# Minibinder mutations against glycine cleavage system H protein

This site on glycine cleavage system H protein mixes acidic side chains with a tyrosine, a lysine and several small residues, spread over strands, loops and short helical stretches. Covering such a surface displaces water from charged and polar groups, and a binder has to repay that cost while fitting the nonpolar patches between them.

Target sequence: MVNVPEGLRYTKTHEWVNVEDGVATMGATDYAQSELGDITYIELPEPGTEVTQTEPMGVIESVKAASDVYAAVSGEVTEINQDVVDAPETVNSSPYDAWFVRIRMSNPEELDNLMNAEDYETYVAEQEGGH

Starting minibinder, 89 residues: SSAEVAYAYKETVRNLLKRFRKIYAEGAPESAVEELEGDILATMEIVKAEIQRYRYEPVARERLEYLYHVLEGGLDAVREELEEMRRRQ

This is the structural model for those sequences.
């Protein structure tokens, strides 16, 4: 049921990260969208904003809930995905294509704080195990 | 413009859902929940008309159709809360 692609890094607050050439592209995981339900509103930082790993940088809302989006790494936001802001439901249908922001990493060592796919699968399974 | 219209209704819908989440978290008189139901219904009628008005503009129409879907979910949630409140009385 929950899709966890290999090759990405994952946070405990359910963000995924892909890193290329010192730039982190991040969004919400399949698990995150499944728990939120129909996503209705997303607010993201403007390009040029400085963000800090584990601190809130945006908002994601559904019919029943509102949650913070946390920065997966520290650095400067260089780009936002306006298509996702304009059409938040794409996070539900294609979470790993519906990226939120790109961040020029200021501290690449922070990637060591993130989970690989196997660790994230275990983490999510422990949260779902209380079915 | 058609994009601006869809954006404006997005904010209206967001504010209706904020009202629901506040009622759900904090409680409210039954009349306040009934007022929210009415506001959602009125907004659904307006969005339905805008869907028809922009029927040949696929991006705007799809945006408005999703907002209508969201309003349906909100209406269901509000009605469920009203039923629960009436049972407790």
């Amino acid at each position: 049921m929950v899709n966890v692609p290999e090759g990405l890094r994952y946070t405990k607050t359910h963000e995924w990260v892909n890193v290329e050439d010192g730039v982190a592209t991040m969004g919400a995981t399949d698990y995150a969208q499944s728990e939120l339900g129909d996503i209705t509103y997303i607010e993201l930082p403007e390009p040029g904003t400085e963000v800090t790993q584990t601190e809130p940088m945006g908002v994601i809302e559904s019919v029943k809930a509102a949650s913070d989006v946390y920065a997966a790494v520290s650095g400067e936001v260089t780009e936002i995905n306006q298509d996702v802001v304009d059409a938040p439901e794409t996070v539900n249908s294609s979470p790993y294509d519906a990226w939120f922001v790109r961040i020029r990493m200021s501290n690449p060592e922070e990637l060591d704080n993130l989970m690989n796919a196997e660790d994230y699968e275990t983490y999510v399974a422990e949260q779902e195990g209380g079915h | 413009s058609s994009a601006e219209v869809a954006y404006a209704y997005k904010e209206t819908v967001r504010n209706l859902l904020k009202r629901f989440r506040k009622i759900y978290a904090e409680g409210a008189p039954e009349s306040a929940v009934e007022e929210l139901e009415g506001d959602i219904l009125a907004t659904m009628e307006i969005v339905k008309a805008e869907i028809q008005r922009y029927r040949y503009e696929p991006v705007a129409r799809e945006r408005l159709e999703y907002l209508y879907h969201v309003l349906e979910g909100g209406l269901d949630a509000v009605r469920e809360e009203l039923e629960e409140m009436r049972r407790r009385q």

All structures and binding changes described here come from computational prediction, and none is measured.

The starting binder meets the target with helices 1 and 3. Its Lys10, Arg14, Leu17 and Arg21 lie along the target's Thr40, Tyr41 and the stretch from Glu61 to Ala65, while its Arg63, Tyr66 and Val70 rest against target Asp86, Glu89 and Thr40, respectively. Each design mutates the baseline, meaning the best binder so far, and is compared with it.

## Design 1: L17F+E57D

In the L17F+E57D variant, predicted binding is about as strong as in the baseline. On binder helix 1, Phe17 covers target Thr40 and Val63 just as leucine does, and the binder's Phe20 gains a contact with target Lys64. Binder position 57 lies in a loop and makes no lasting contact as either acid. The larger ring appears to be tolerated without benefit, and neither mutation is kept.

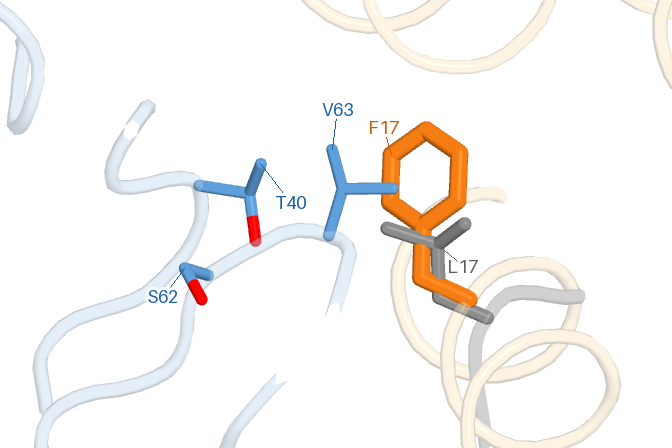
L17F beside target Thr40, Ser62 and Val63, with the old side chain in gray, the new one in orange and target residues in blue. Each close-up shows one of several predicted models, with close polar atoms joined by dashes; a bond that most other predictions lack is treated as absent in the text.

## Design 2: R63A

For the R63A variant, modelled binding is weaker than the baseline's. Arg63 on binder helix 3 leans against target Asp86, whereas alanine makes no stable contact. A long, positively charged side chain probably suits this acidic edge of the site, so arginine stays.

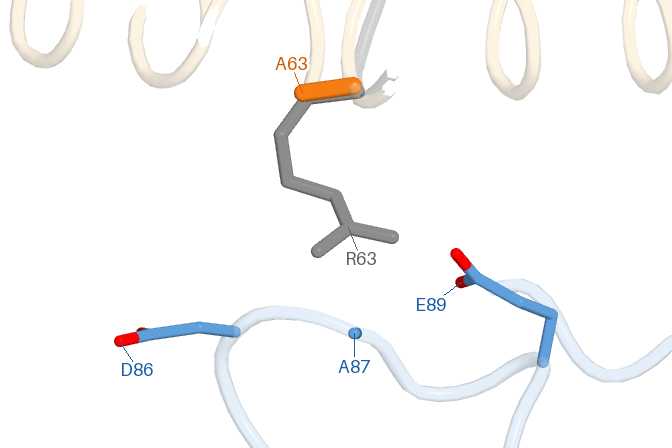
R63A with target Asp86, Ala87 and Glu89.

## Design 3: R14E+R63K

With R14E+R63K, predicted engagement of the target falls sharply. In the baseline, binder Arg14 packs against and hydrogen-bonds to target Tyr41 and forms a salt bridge with Glu61, while binder Arg63 meets target Asp86. The variant cannot be placed reliably on the target, so its contacts are unknown. Repulsion between the new glutamate and target Glu61 is a plausible cause, although this design cannot separate the mutations. Both are dropped.

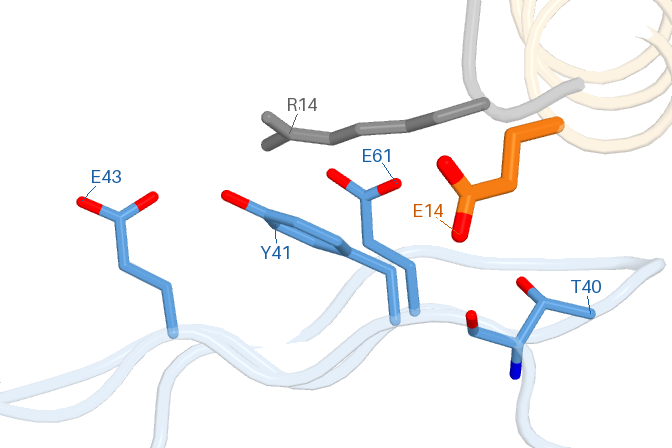
R14E with target Thr40, Tyr41, Glu43 and Glu61.

## Design 4: Y66R

Relative to the baseline, Y66R gives a better predicted binder. Tyr66 on binder helix 3 hydrogen-bonds to the backbone of target Ile39 and rests on Glu89. Arginine gives up that hydrogen bond, lies against target Ala87 and forms a salt bridge with Glu89. The binder's Arg14 and Arg21 also gain packing against target Glu61. Pairing charges seems to be worth more here than the tyrosine's contacts, and Y66R enters the baseline.

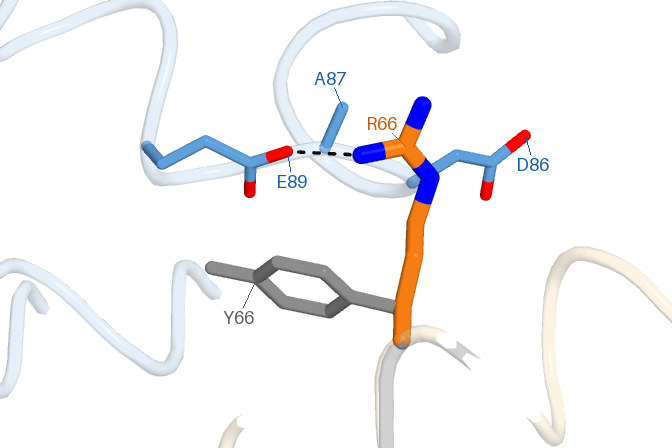
Y66R with target Asp86, Ala87 and Glu89, the old binder laid onto the new pose.

## Design 5: R21P+A77L

R21P+A77L makes predicted binding much weaker. Binder Arg21 forms a salt bridge with target Glu61, hydrogen-bonds to the Ser62 backbone and lies along Val63, Lys64 and Ala65. Ala77, on binder helix 3, only grazes target Val63. No dependable arrangement of the complex emerges for the variant. Proline removes the arginine's chemistry and may distort helix 1, but the bulkier leucine could also contribute. The baseline is unchanged.

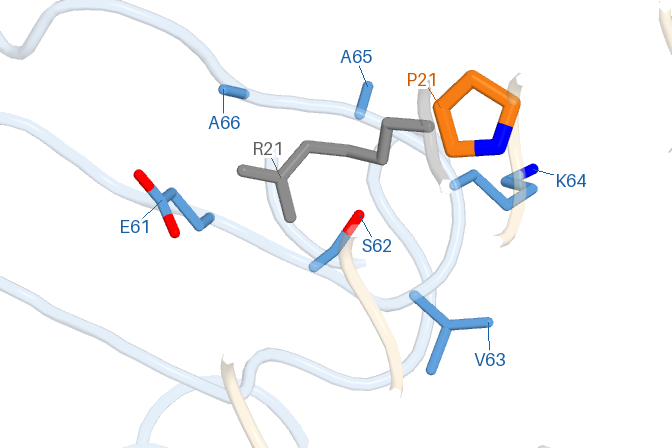
R21P with the target stretch from Glu61 to Ala66.

## Design 6: R14H+R21S

R14H+R21S is predicted to render the binder far less sticky toward the target. In this baseline, both helix 1 arginines pair with target Glu61, and binder Arg14 also reaches target Glu43. Histidine and serine are shorter and largely uncharged, so they probably leave those acids without partners. The variant's pose is uncertain, as is each mutation's share of the loss, and neither is kept.

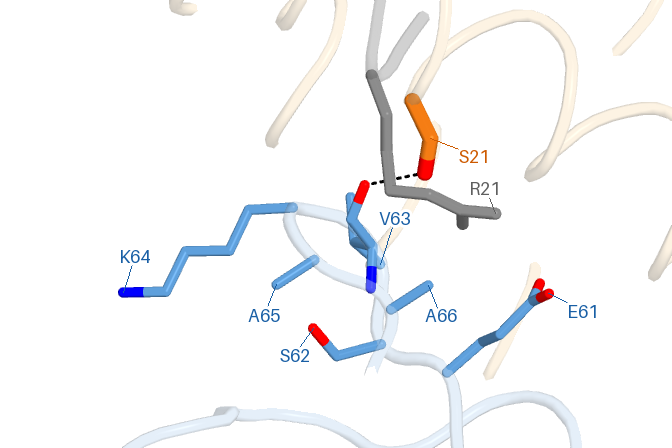
R21S with target residues Glu61 through Ala66.

## Design 7: L17S

In the L17S variant, the computed association is far weaker than in the baseline. Leu17 sits between Arg14 and Arg21 on binder helix 1 and rests on target Thr40. With serine, the binder has no well-defined position on the target. The likely explanation is that this spot needs nonpolar bulk, which leucine and phenylalanine both supply. Leucine is retained.

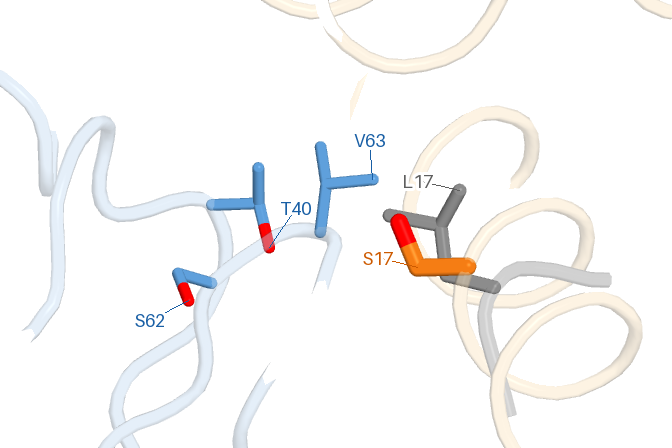
L17S with target Thr40, Ser62 and Val63.

## Design 8: R63K

For R63K, expected binding is roughly on par with the baseline's. Binder Arg63 forms a salt bridge with target Asp86 in this background, whereas lysine only brushes that residue. Since alanine fares worse, a positive charge nearby may be enough without a close pairing. The result also points toward R14E as the main problem in design 3, although the baseline differs. Arginine stays.

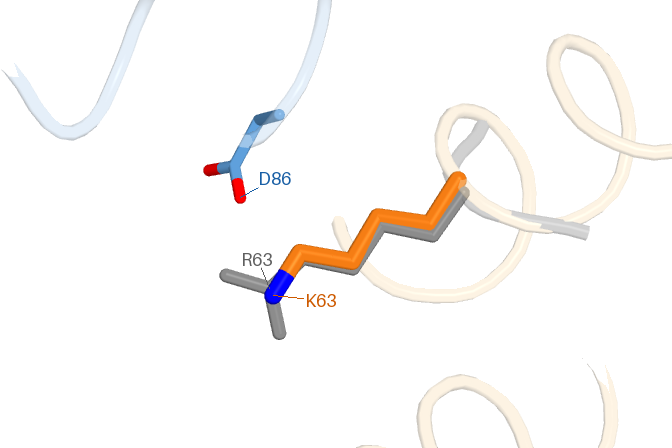
R63K with target Asp86.

## Design 9: K18R+R21I

With K18R+R21I, modelled engagement of the target drops steeply. On binder helix 1, Lys18 hardly reaches target Glu61, while Arg18 packs against it and forms a salt bridge. Binder Ile21 still touches target Lys64 and Ala65 but loses the arginine's contacts with Glu61, Val63 and the Ser62 backbone. A salt bridge from the neighboring helical turn apparently cannot replace all that Arg21 does. Both mutations are discarded.

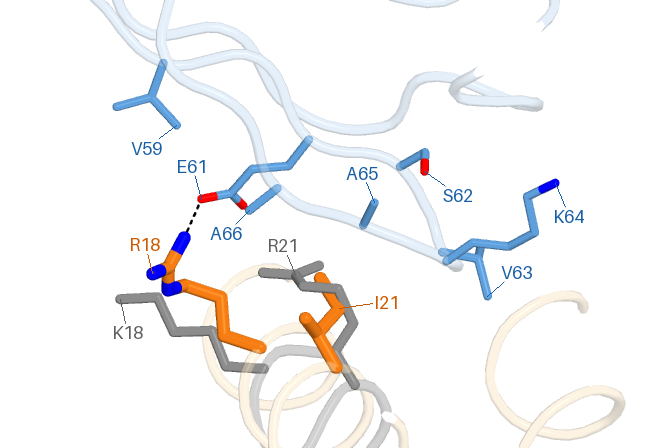
K18R+R21I with target Val59 and Glu61 through Ala66.

## Design 10: R21V

Relative to the baseline, R21V yields a far poorer predicted binder. Valine has neither the charge to pair with target Glu61 nor a side-chain donor for the Ser62 backbone, and the variant has no trustworthy pose. This single mutation shows that replacing binder Arg21 can be enough for a large loss, and it is not carried forward.

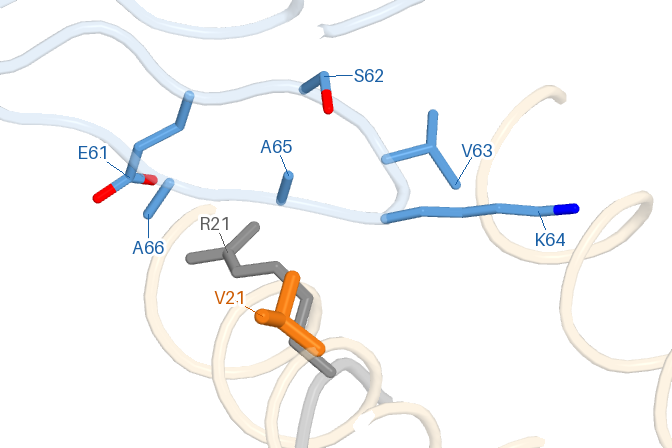
R21V with target Glu61 through Ala66.

## Design 11: E11M+V70Q

E11M+V70Q makes predicted binding stronger. On binder helix 1, Glu11 scarcely meets target Tyr41, whereas methionine packs against it and removes a negative charge near an acidic surface. On binder helix 3, Gln70 preserves valine's packing against target Thr40 and adds a hydrogen bond to that residue's backbone. Either mutation or both could explain the gain, and they join Y66R in the baseline.

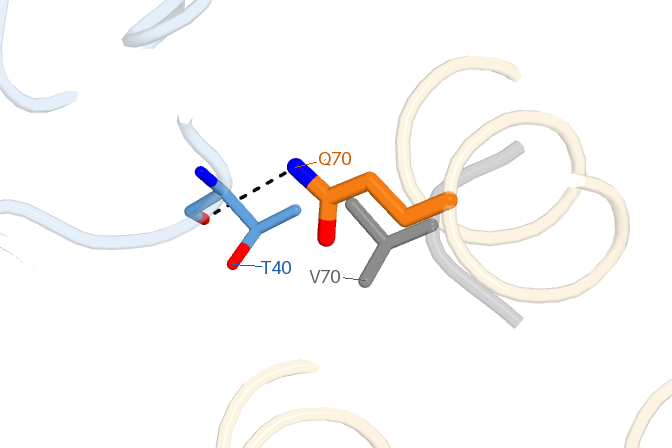
V70Q with target Thr40.

## Design 12: R21V

On the updated baseline, R21V is predicted to leave the binder with a much weaker hold on the target. The mutation again removes the side chain that spans target Glu61 to Ala65, and again no reliable complex results. The added contacts at binder positions 11 and 70 do not seem to compensate, so Arg21 remains.

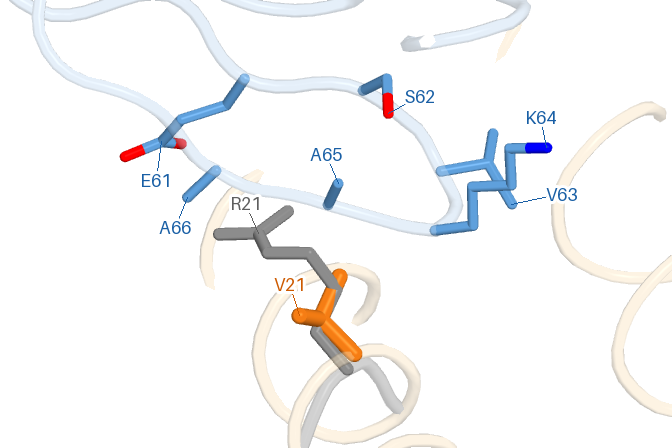
R21V alongside the target segment from Glu61 to Ala66.

## Design 13: S31E

In the S31E variant, modelled binding is about as strong as in the baseline. Position 31 is on binder helix 2, and neither serine nor glutamate makes a persistent contact with the target. The added charge is probably too distant to matter, and the mutation is not kept.

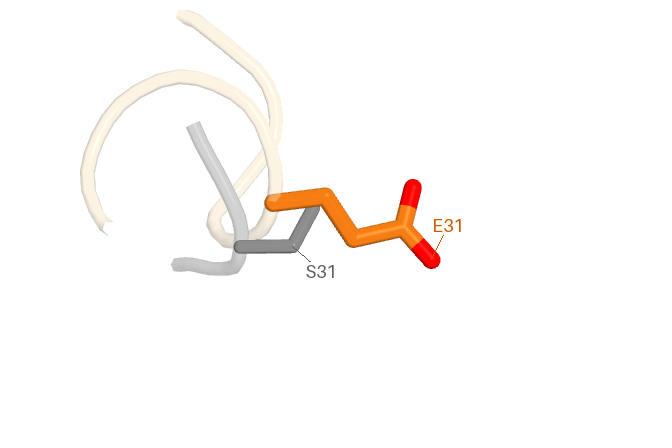
S31E, with no target residue close enough to be drawn.

## Design 14: F20Q

For F20Q, computed binding is far weaker than the baseline's. Phe20 on binder helix 1 covers target Val63, which glutamine only skims. Elsewhere, binder Arg66 loses its packing against target Glu89, and binder Glu80 loses its salt bridge with target Lys64. The ring may both shield a nonpolar patch and help seat helix 3, and it is retained.

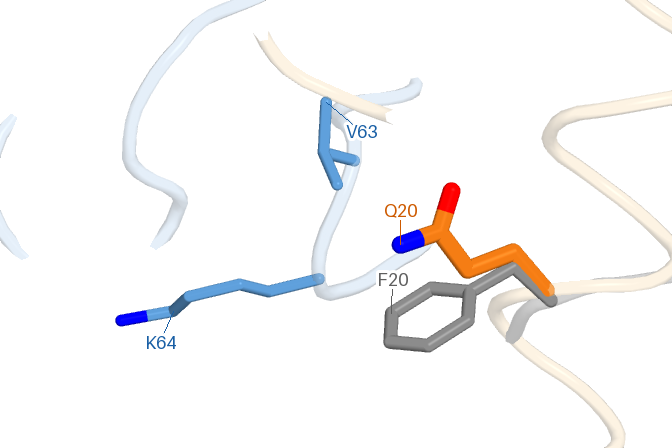
F20Q with target Val63 and Lys64.

## Design 15: R14L+L17N

With R14L+L17N, predicted engagement weakens greatly. Leucine cannot reproduce binder Arg14's salt bridges with target Glu43 and Glu61, and asparagine puts a polar amide where binder Leu17 meets target Thr40. The variant's placement is too uncertain to show new contacts. Either mutation could account for the loss, and both are dropped.

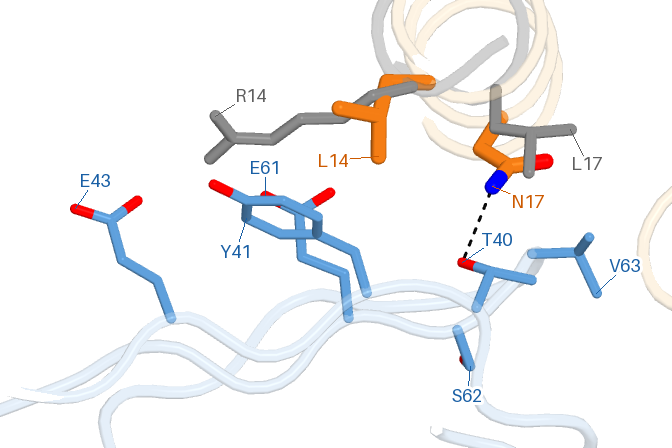
R14L+L17N with target Thr40, Tyr41, Glu43 and Glu61 through Val63.

## Design 16: R14G

Relative to the baseline, R14G is expected to give a far poorer binder. Glycine removes the side chain that engages target Tyr41, Glu43 and Glu61, and it may also loosen binder helix 1. No convincing pose is found. Every replacement tried at this position lacks arginine's reach and full positive charge, which suggests a shared cause. Arg14 stays.

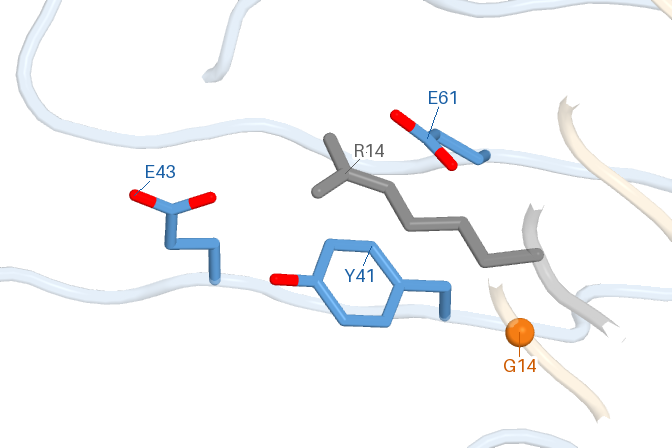
R14G with target Tyr41, Glu43 and Glu61.

## Design 17: G73L

G73L makes predicted binding stronger. Gly73 on binder helix 3 is only marginally in contact with target Val63, whereas leucine packs against both Val63 and Asp38. It probably fills an open space at the interface, and its greater helix-forming tendency may also help. G73L joins the baseline.

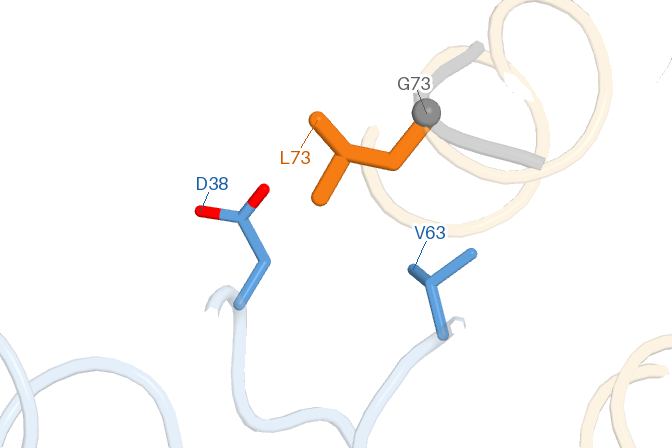
G73L with target Asp38 and Val63.

## E11M+Y66R+V70Q+G73L

The highest-ranked design carries E11M+Y66R+V70Q+G73L. Its predicted binding is far stronger than the starting binder's, and its interface is modelled with confidence.

Final sequence: SSAEVAYAYKMTVRNLLKRFRKIYAEGAPESAVEELEGDILATMEIVKAEIQRYRYEPVARERLERLYHQLELGLDAVREELEEMRRRQ

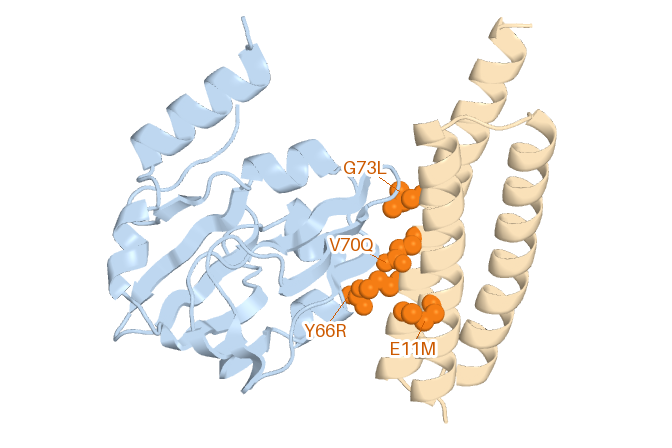
The whole final complex, with the target in pale blue, the binder in pale orange and the side chains that differ from the start as orange spheres.

## What this target wants from a binder

The predictions favor long, positively charged side chains facing the target's acids. On binder helix 1, Arg14 pairs with target Glu43 and Glu61, while Arg21 pairs with target Glu61 and hydrogen-bonds to the Ser62 backbone. On helix 3, Arg66 pairs with target Glu89, and either arginine or lysine serves at position 63, near target Asp86. The binder's Glu80 supplies the opposite charge for target Lys64.

Between these charges, the predictions favor nonpolar bulk: leucine or phenylalanine at binder position 17 against target Thr40, and binder Phe20 and Leu73 around target Val63. Binder Met11 against target Tyr41 and binder Gln70 at the target's Thr40 backbone are supported only as a pair. The binder's Lys10 and Tyr24 also touch the target, but no design tests them.

The mutations to avoid, by these predictions, are those that replace binder Arg14 or Arg21, put polar side chains at positions 17 or 20, or trim position 63 to alanine.